Q: The target is a sigma-70 family RNA polymerase sigma factor from Bacillota.

Target sequence: MDNGESTYRRFLDGDKNAFGEILDMYSENLIFFINRYVGNVSIAQELSEDVFVELLIHKRRYNFKTSLKTYIFTIGRNKAVGYLRRCAKHPECTYEYIENESDRRNLEDEFIKRERERELHRAINTLNEDYKTVLHLIYFEDMSYEQAAKVMKKNKKQIENLVYRARQALKKELEKEAMLP

Starting minibinder: EEELKKELEEIVNENLGPYLDAMDQEFNELEIKGKISEEQLEKLQQATDEVYEFVVEKLKEIVSE

A: All structures and binding effects here are computed rather than measured.

Q: The first variant edits the binder with Glu9Tyr + Pro18Gln + Gln25His + Lys33Trp. On the target, Glu9 forms a salt bridge with Lys157, Pro18 rests on Arg165, Gln25 hydrogen-bonds to Asn128 and the Glu129 backbone, and Lys33 grazes Ala88. Does it retain, exceed or fall short of the starting design's binding?

A: It is predicted to fall far short, with no reliable bound structure. Losing polar contacts while adding bulk may be responsible. The starting design remains the reference, the best so far.

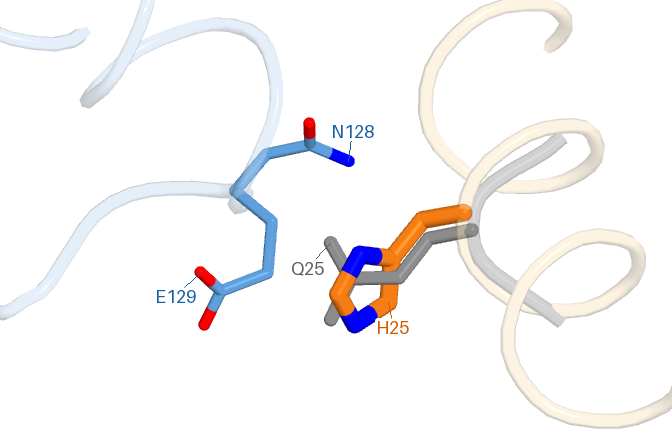
Gln25His overlaid on the reference pose near target Asn128 and Glu129, with the old side chain gray, the new orange and target residues blue. Here and below, any dashes link polar atoms that lie close in one sampled model; the text goes by what most predictions agree on, which may be fewer bonds.

Q: Does Asn13Gln + Asp21Val + Gln25Ser + Asp49Ile compromise binding? Asn13 contacts target Tyr164 and Arg165, Asp21 bonds to Asn128, Tyr131 and Arg165, Gln25 to Asn128 and Glu129, and Asp49 lies against Gln158.

A: Yes, severely, by prediction, and no clear binding mode emerges. Valine cannot replace Asp21's salt bridge to target Arg165, a plausible but unisolated cause.

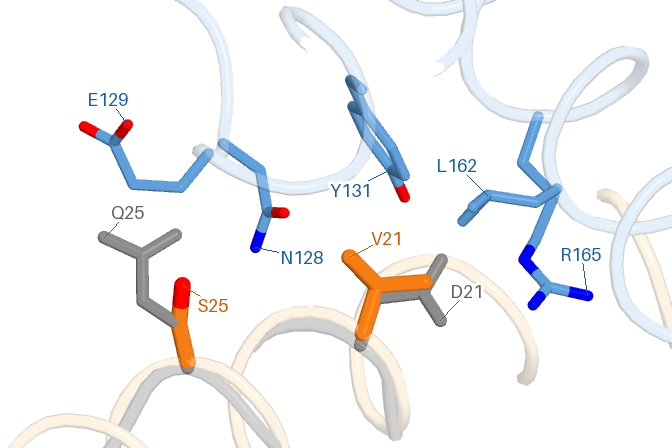
Asp21Val and Gln25Ser overlaid near target Asn128, Glu129, Tyr131 and Arg165.

Q: Is Gly17Ala + Glu29Ala + Glu31Lys worth pursuing? Gly17 skims target Arg165, Glu29 has no lasting contact, and Glu31 forms a salt bridge with Arg85.

A: No, predicted binding is much worse, and the placement is uncertain. Lysine could repel target Arg85, or alanine could crowd Arg165.

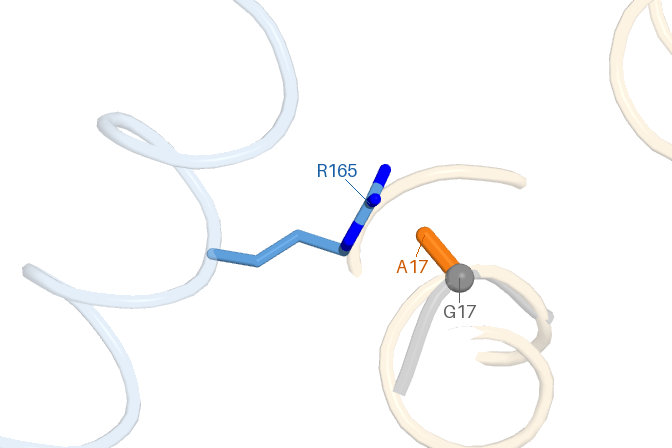
Gly17Ala overlaid beside target Arg165.

Q: Does Glu1Met + Asn13Gln + Tyr52Phe strengthen or weaken the complex? Glu1 is off the interface, Asn13 packs against target Tyr164 and hydrogen-bonds to Arg165, and Tyr52 leans on Asn161.

A: It strengthens the modelled complex and becomes the reference. Gln13 hydrogen-bonds to both target Asn161 and Arg165, probably thanks to its longer reach, while Phe52 still packs on Asn161. Binder Glu9 loses its salt bridge, but Glu38, Gln45 and Glu53 in the second helix gain polar contacts with target Lys153, Lys154 and Asn161, respectively. No single edit can claim the gain.

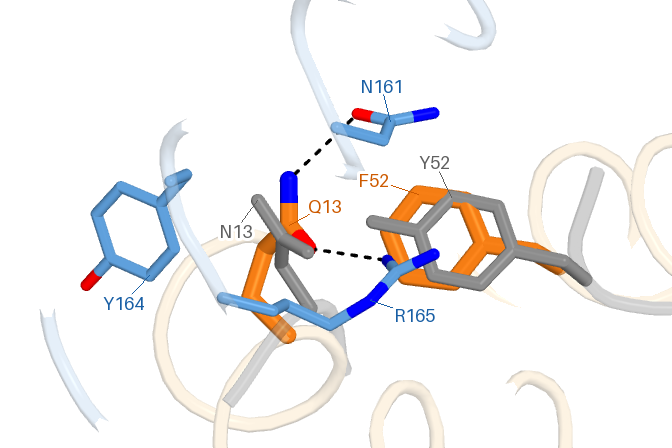
Asn13Gln and Tyr52Phe with target Asn161, Tyr164 and Arg165.

Q: Can you tell me whether Gln13Phe + Glu31Leu + Leu41Ala + Gln45His makes a weaker binder? Gln13 bonds to target Asn161 and Arg165, Glu31 to Arg85 and Gln45 to Lys154; Leu41 has no stable partner.

A: Yes, far weaker in the prediction, with no dependable pose. Phenylalanine cannot make Gln13's hydrogen bonds, which may contribute.

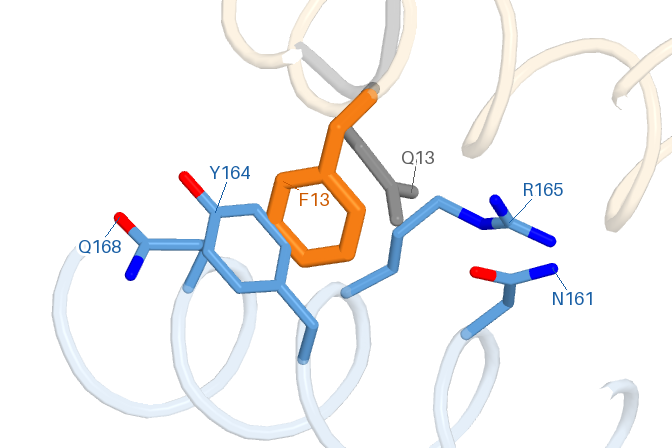
Gln13Phe overlaid near target Asn161, Tyr164 and Arg165.

Q: How does Asp21Met + Gln25His + Glu38Tyr compare with the reference? Asp21 pairs with target Arg165 and bonds to Tyr131 and Asn128, Gln25 also bonds to Asn128, and Glu38 pairs with Lys153.

A: Its computed binding falls well short, and its position is unresolved. Removing acids that face basic target residues is a likely cost. The reference stands.

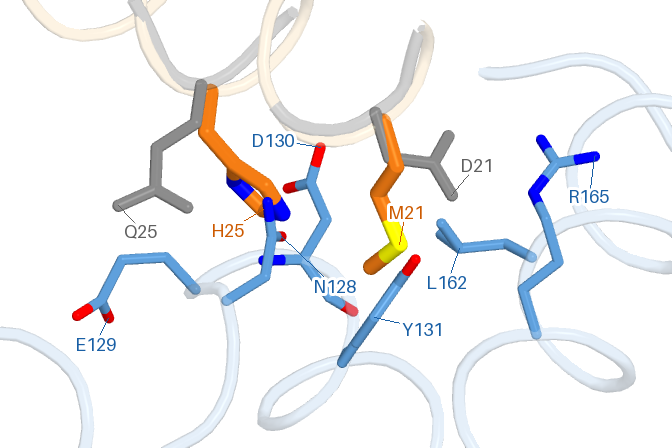
Asp21Met and Gln25His overlaid near target Asn128, Tyr131 and Arg165.

Q: Does Ala22Gly + Glu26Lys + Glu31Phe compromise binding? Ala22 brushes target Asn128, Glu26 makes no regular contact, and Glu31 has its salt bridge to Arg85.

A: No, it is a predicted improvement and the new reference. Phe31 packs against target Val81 and Arg85, with a backbone hydrogen bond to the latter. A ring can cover valine and the hydrocarbon part of arginine, perhaps repaying the lost salt bridge. Gly22 and Lys26 gain no contacts but could still contribute.

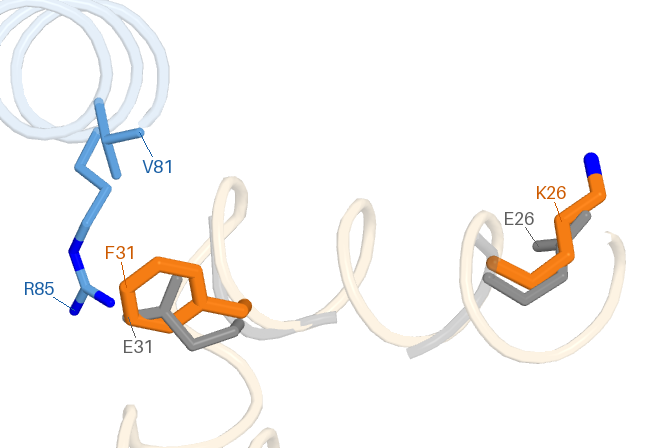
Glu31Phe and Glu26Lys, with target Val81 and Arg85.

Q: Is Gln25Glu + Phe31Glu + Asp49Glu worth pursuing? Gln25 contacts target Asn128 and Glu129, Phe31 covers Val81 and Arg85, and Asp49 lies against Gln158.

A: Not for binding, which is predicted to be about unchanged, so the reference stays. Glu31 restores the salt bridge to target Arg85 and Glu49 adds a hydrogen bond to Asn161, while Glu25 loses the bond to the Glu129 backbone. Gains and losses may cancel.

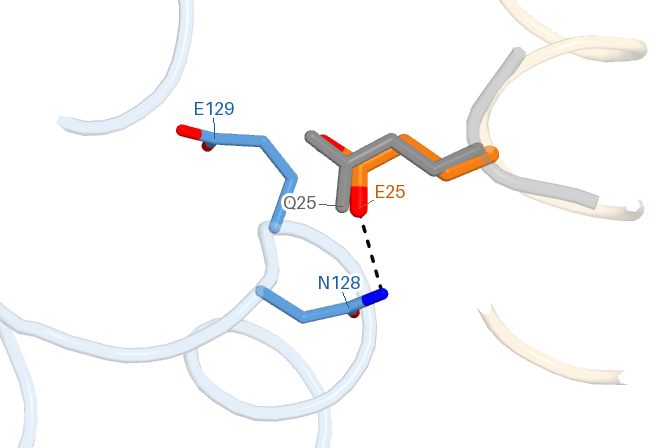
Gln25Glu beside target Asn128 and Glu129.

Q: Does Gln13Ile + Glu14Leu + Phe31Gln + Ile32Val strengthen or weaken the complex? Gln13 bonds to target Asn161 and Arg165, Glu14 grazes Tyr164, Phe31 covers Val81 and Arg85, and Ile32 packs against Leu84.

A: It weakens the modelled complex greatly, leaving no trustworthy arrangement. The edits plausibly cost hydrogen bonds at one end of the first helix and nonpolar packing at the other.

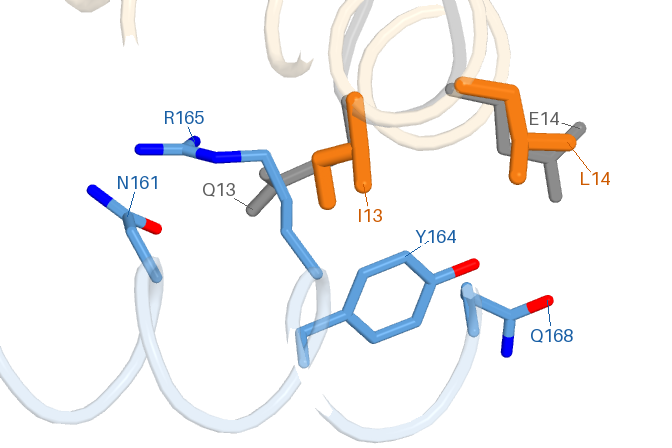
Gln13Ile and Glu14Leu overlaid near target Asn161, Tyr164 and Arg165.

Q: Would Glu9Asp + Gln13Phe + Phe31Tyr + Ile32Val make a weaker binder? Glu9 now only skims target Lys157; Gln13 bonds to Asn161 and Arg165, Phe31 covers Val81 and Arg85, and Ile32 meets Leu84.

A: Yes, much weaker by prediction, again without a settled pose. The other edits are conservative, making Gln13Phe the natural suspect, though valine may also reach target Leu84 less well.

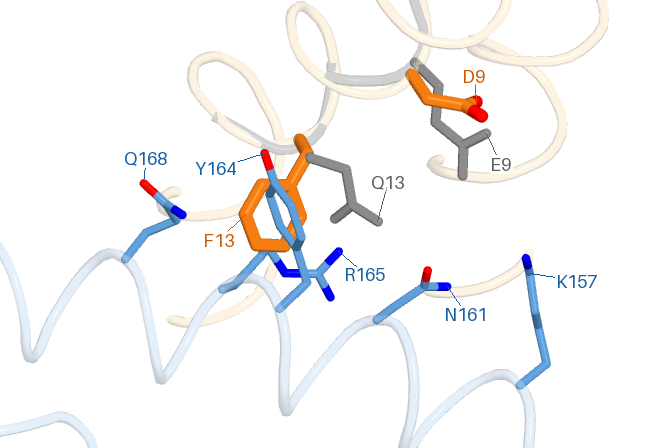
Gln13Phe and Glu9Asp overlaid near target Lys157, Asn161, Tyr164 and Arg165.

Q: Does Glu10Gln + Gln13Glu + Lys33Arg + Glu53Met retain the reference's binding, exceed it or fall short? Glu10 and Lys33 lightly touch target Tyr164 and Ala88, respectively; Gln13 and Glu53 both hydrogen-bond to Asn161.

A: It is expected to fall far short, and its docking is uncertain. Glutamate lacks glutamine's hydrogen-bond donor and methionine is nonpolar, so the bonding around target Asn161 may unravel.

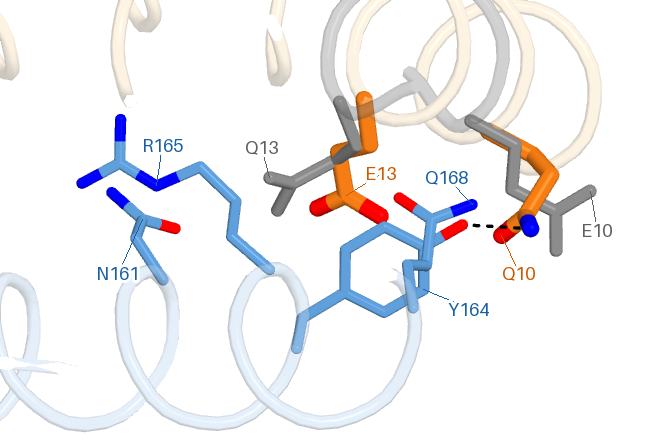
Gln13Glu and Glu10Gln near target Asn161, Tyr164 and Arg165.

Q: Does Asp24Asn + Gln45His compromise binding? Asp24 has no consistent target contact, and Gln45 now only brushes target Lys154 and Gln158.

A: Yes, predicted binding drops sharply, so the reference holds. His45 hydrogen-bonds to target Lys154, Asn24 stays free, and binder Gln25 loses touch with target Glu129. These small shifts do not explain so large a drop.

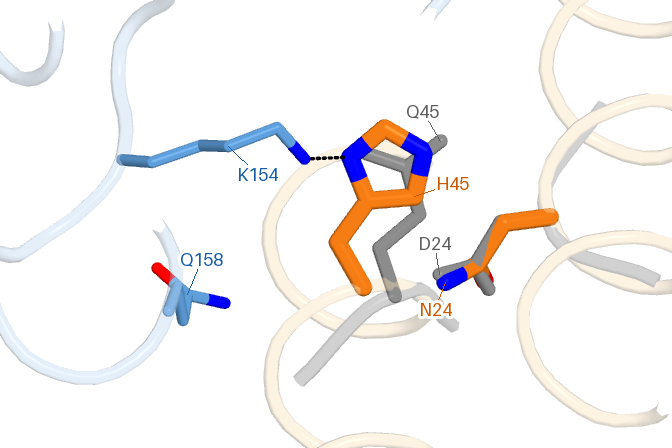
Gln45His and Asp24Asn, with target Lys154 and Gln158.

Q: Is Gln46Glu + Asp49Gly worth pursuing? Gln46 has no firm target partner, and Asp49 packs against target Gln158.

A: Yes, it is predicted to bind better and becomes the reference. Glu46 just reaches target Gln158, and Gly49 makes no lasting contact. The contacts offer no clear explanation, though removing a side chain might let the second helix settle more comfortably.

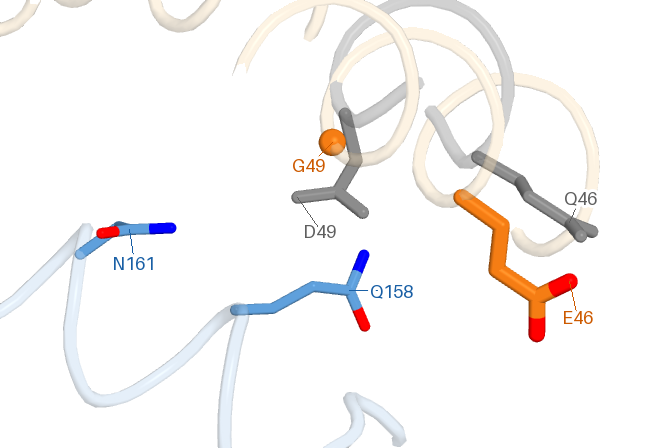
Asp49Gly and Gln46Glu near target Gln158 and Asn161.

Q: Does Gln13Met + Phe31Tyr strengthen or weaken the complex? Gln13 bonds to target Asn161 and Arg165 and leans on Tyr164; Phe31 covers Val81 and Arg85.

A: It weakens the predicted complex and is set aside. Tyr31 keeps phenylalanine's contacts, whereas Met13 packs against the same target residues without hydrogen bonding. That suggests filling the space at position 13 is not enough.

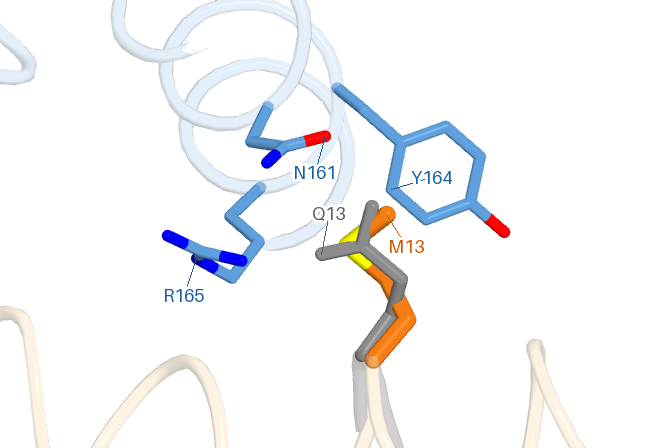
Gln13Met with target Asn161, Tyr164 and Arg165.

Q: Is the binder weaker with Gln13Asn + Phe31Glu + Gln45Lys + Phe52Tyr? Gln13 bonds to target Asn161 and Arg165, Phe31 covers Val81 and Arg85, Gln45 bonds to Lys154 and Gln158, and Phe52 rests on Asn161.

A: Yes, far weaker as modelled. Asn13 still bonds to target Arg165 but not Asn161, and binder Glu53 also loses its bond to Asn161. Glu31 pairs with Arg85, while Tyr52 hardly meets the target. Lys45 approaches target Arg77 and binder Asp24 nears target Asp130, so like-charge repulsion probably adds to the loss.

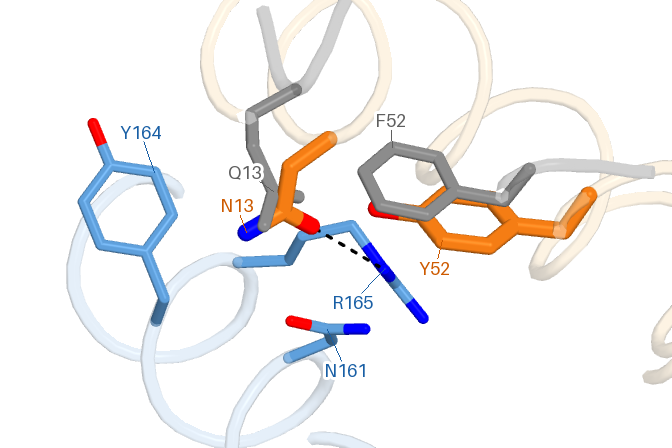
Gln13Asn and Phe52Tyr with target Asn161, Tyr164 and Arg165.

Q: How does Asp24Asn + Lys33Gln + Leu41Asn + Gln45His compare with the reference? Asp24 and Leu41 lack stable target contacts, Lys33 grazes target Ala88, and Gln45 bonds to Lys154 and Gln158.

A: It exceeds it in predicted binding and takes its place. His45 keeps those bonds, and the other edits add no direct contacts. Elsewhere, binder Asn28 bonds to target Asp130, and binder Glu42 packs against target Lys153. Asp24Asn + Gln45His fared badly on an earlier reference, so its effect seems to depend on the accompanying residues.

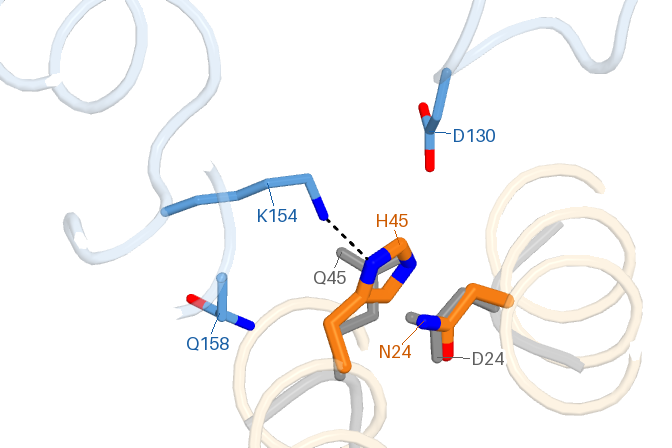
Gln45His and Asp24Asn near target Asp130, Lys154 and Gln158.

Q: Does Gln13Gly + Phe31Glu + His45Lys compromise binding? Gln13 bonds to target Asn161 and Arg165, Phe31 covers Val81 and Arg85, and His45 bonds to Lys154 and Gln158.

A: Yes, heavily, according to the prediction, which finds no convincing pose. Glycine removes Gln13's side-chain bonds, and lysine again brings positive charge to a basic patch of the target.

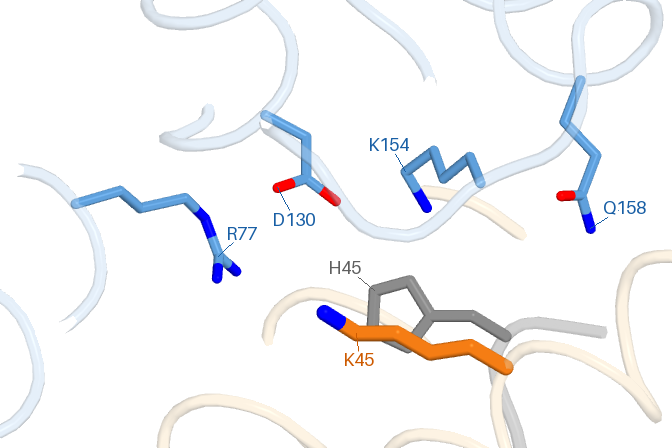
His45Lys near target Arg77, Asp130, Lys154 and Gln158.

Q: Which design is best overall?

A: The current reference, predicted to bind far better than the start. It carries Glu1Met + Asn13Gln + Tyr52Phe, then Ala22Gly + Glu26Lys + Glu31Phe, then Gln46Glu + Asp49Gly, and finally Asp24Asn + Lys33Gln + Leu41Asn + Gln45His.

Final sequence: MEELKKELEEIVQENLGPYLDGMNQKFNELFIQGKISEEQNEKLHEATGEVFEFVVEKLKEIVSE

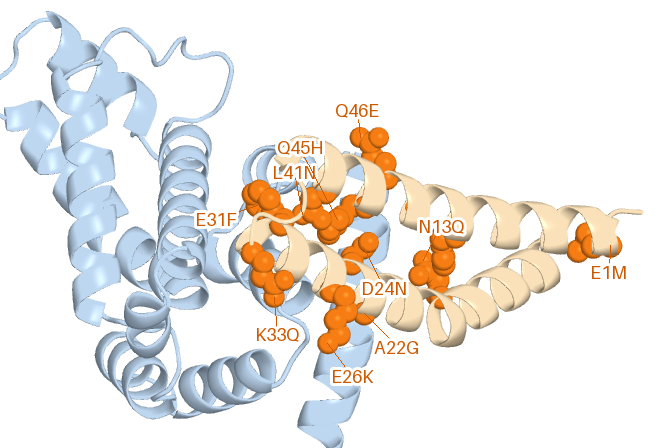
The final complex, with the target pale blue, the binder pale orange and side chains that differ from the start as orange spheres.

Q: What does this target want from a binder?

A: On the binder's first helix, the predictions favor Gln13, an amide long enough to bond to target Asn161 and Arg165, and Asp21, an acid that pairs with Arg165 and bonds to Tyr131. Pro18 packs against target Arg165, while the amides of Gln25 and Asn28 meet target Asn128 and Asp130. Hydrophobic Phe31 and Ile32 cover target Val81, Arg85 and Leu84, although glutamate at 31 can be tolerated.

On the second helix, they favor acids facing basic residues: Glu38 by target Arg77 and Lys153, Glu42 by Lys153, and Glu53 by Lys157, where it also bonds to Asn161. Position 45 suits histidine or glutamine for bonding to target Lys154, Phe52 packs on target Asn161, and position 49 needs no side chain.

The predictions disfavor replacing Gln13, putting nonpolar residues at 21, removing the acids at 38 or 53, and placing lysine at 31 or 45 near the target's arginines. Every variant combines several edits, so these preferences remain inferences.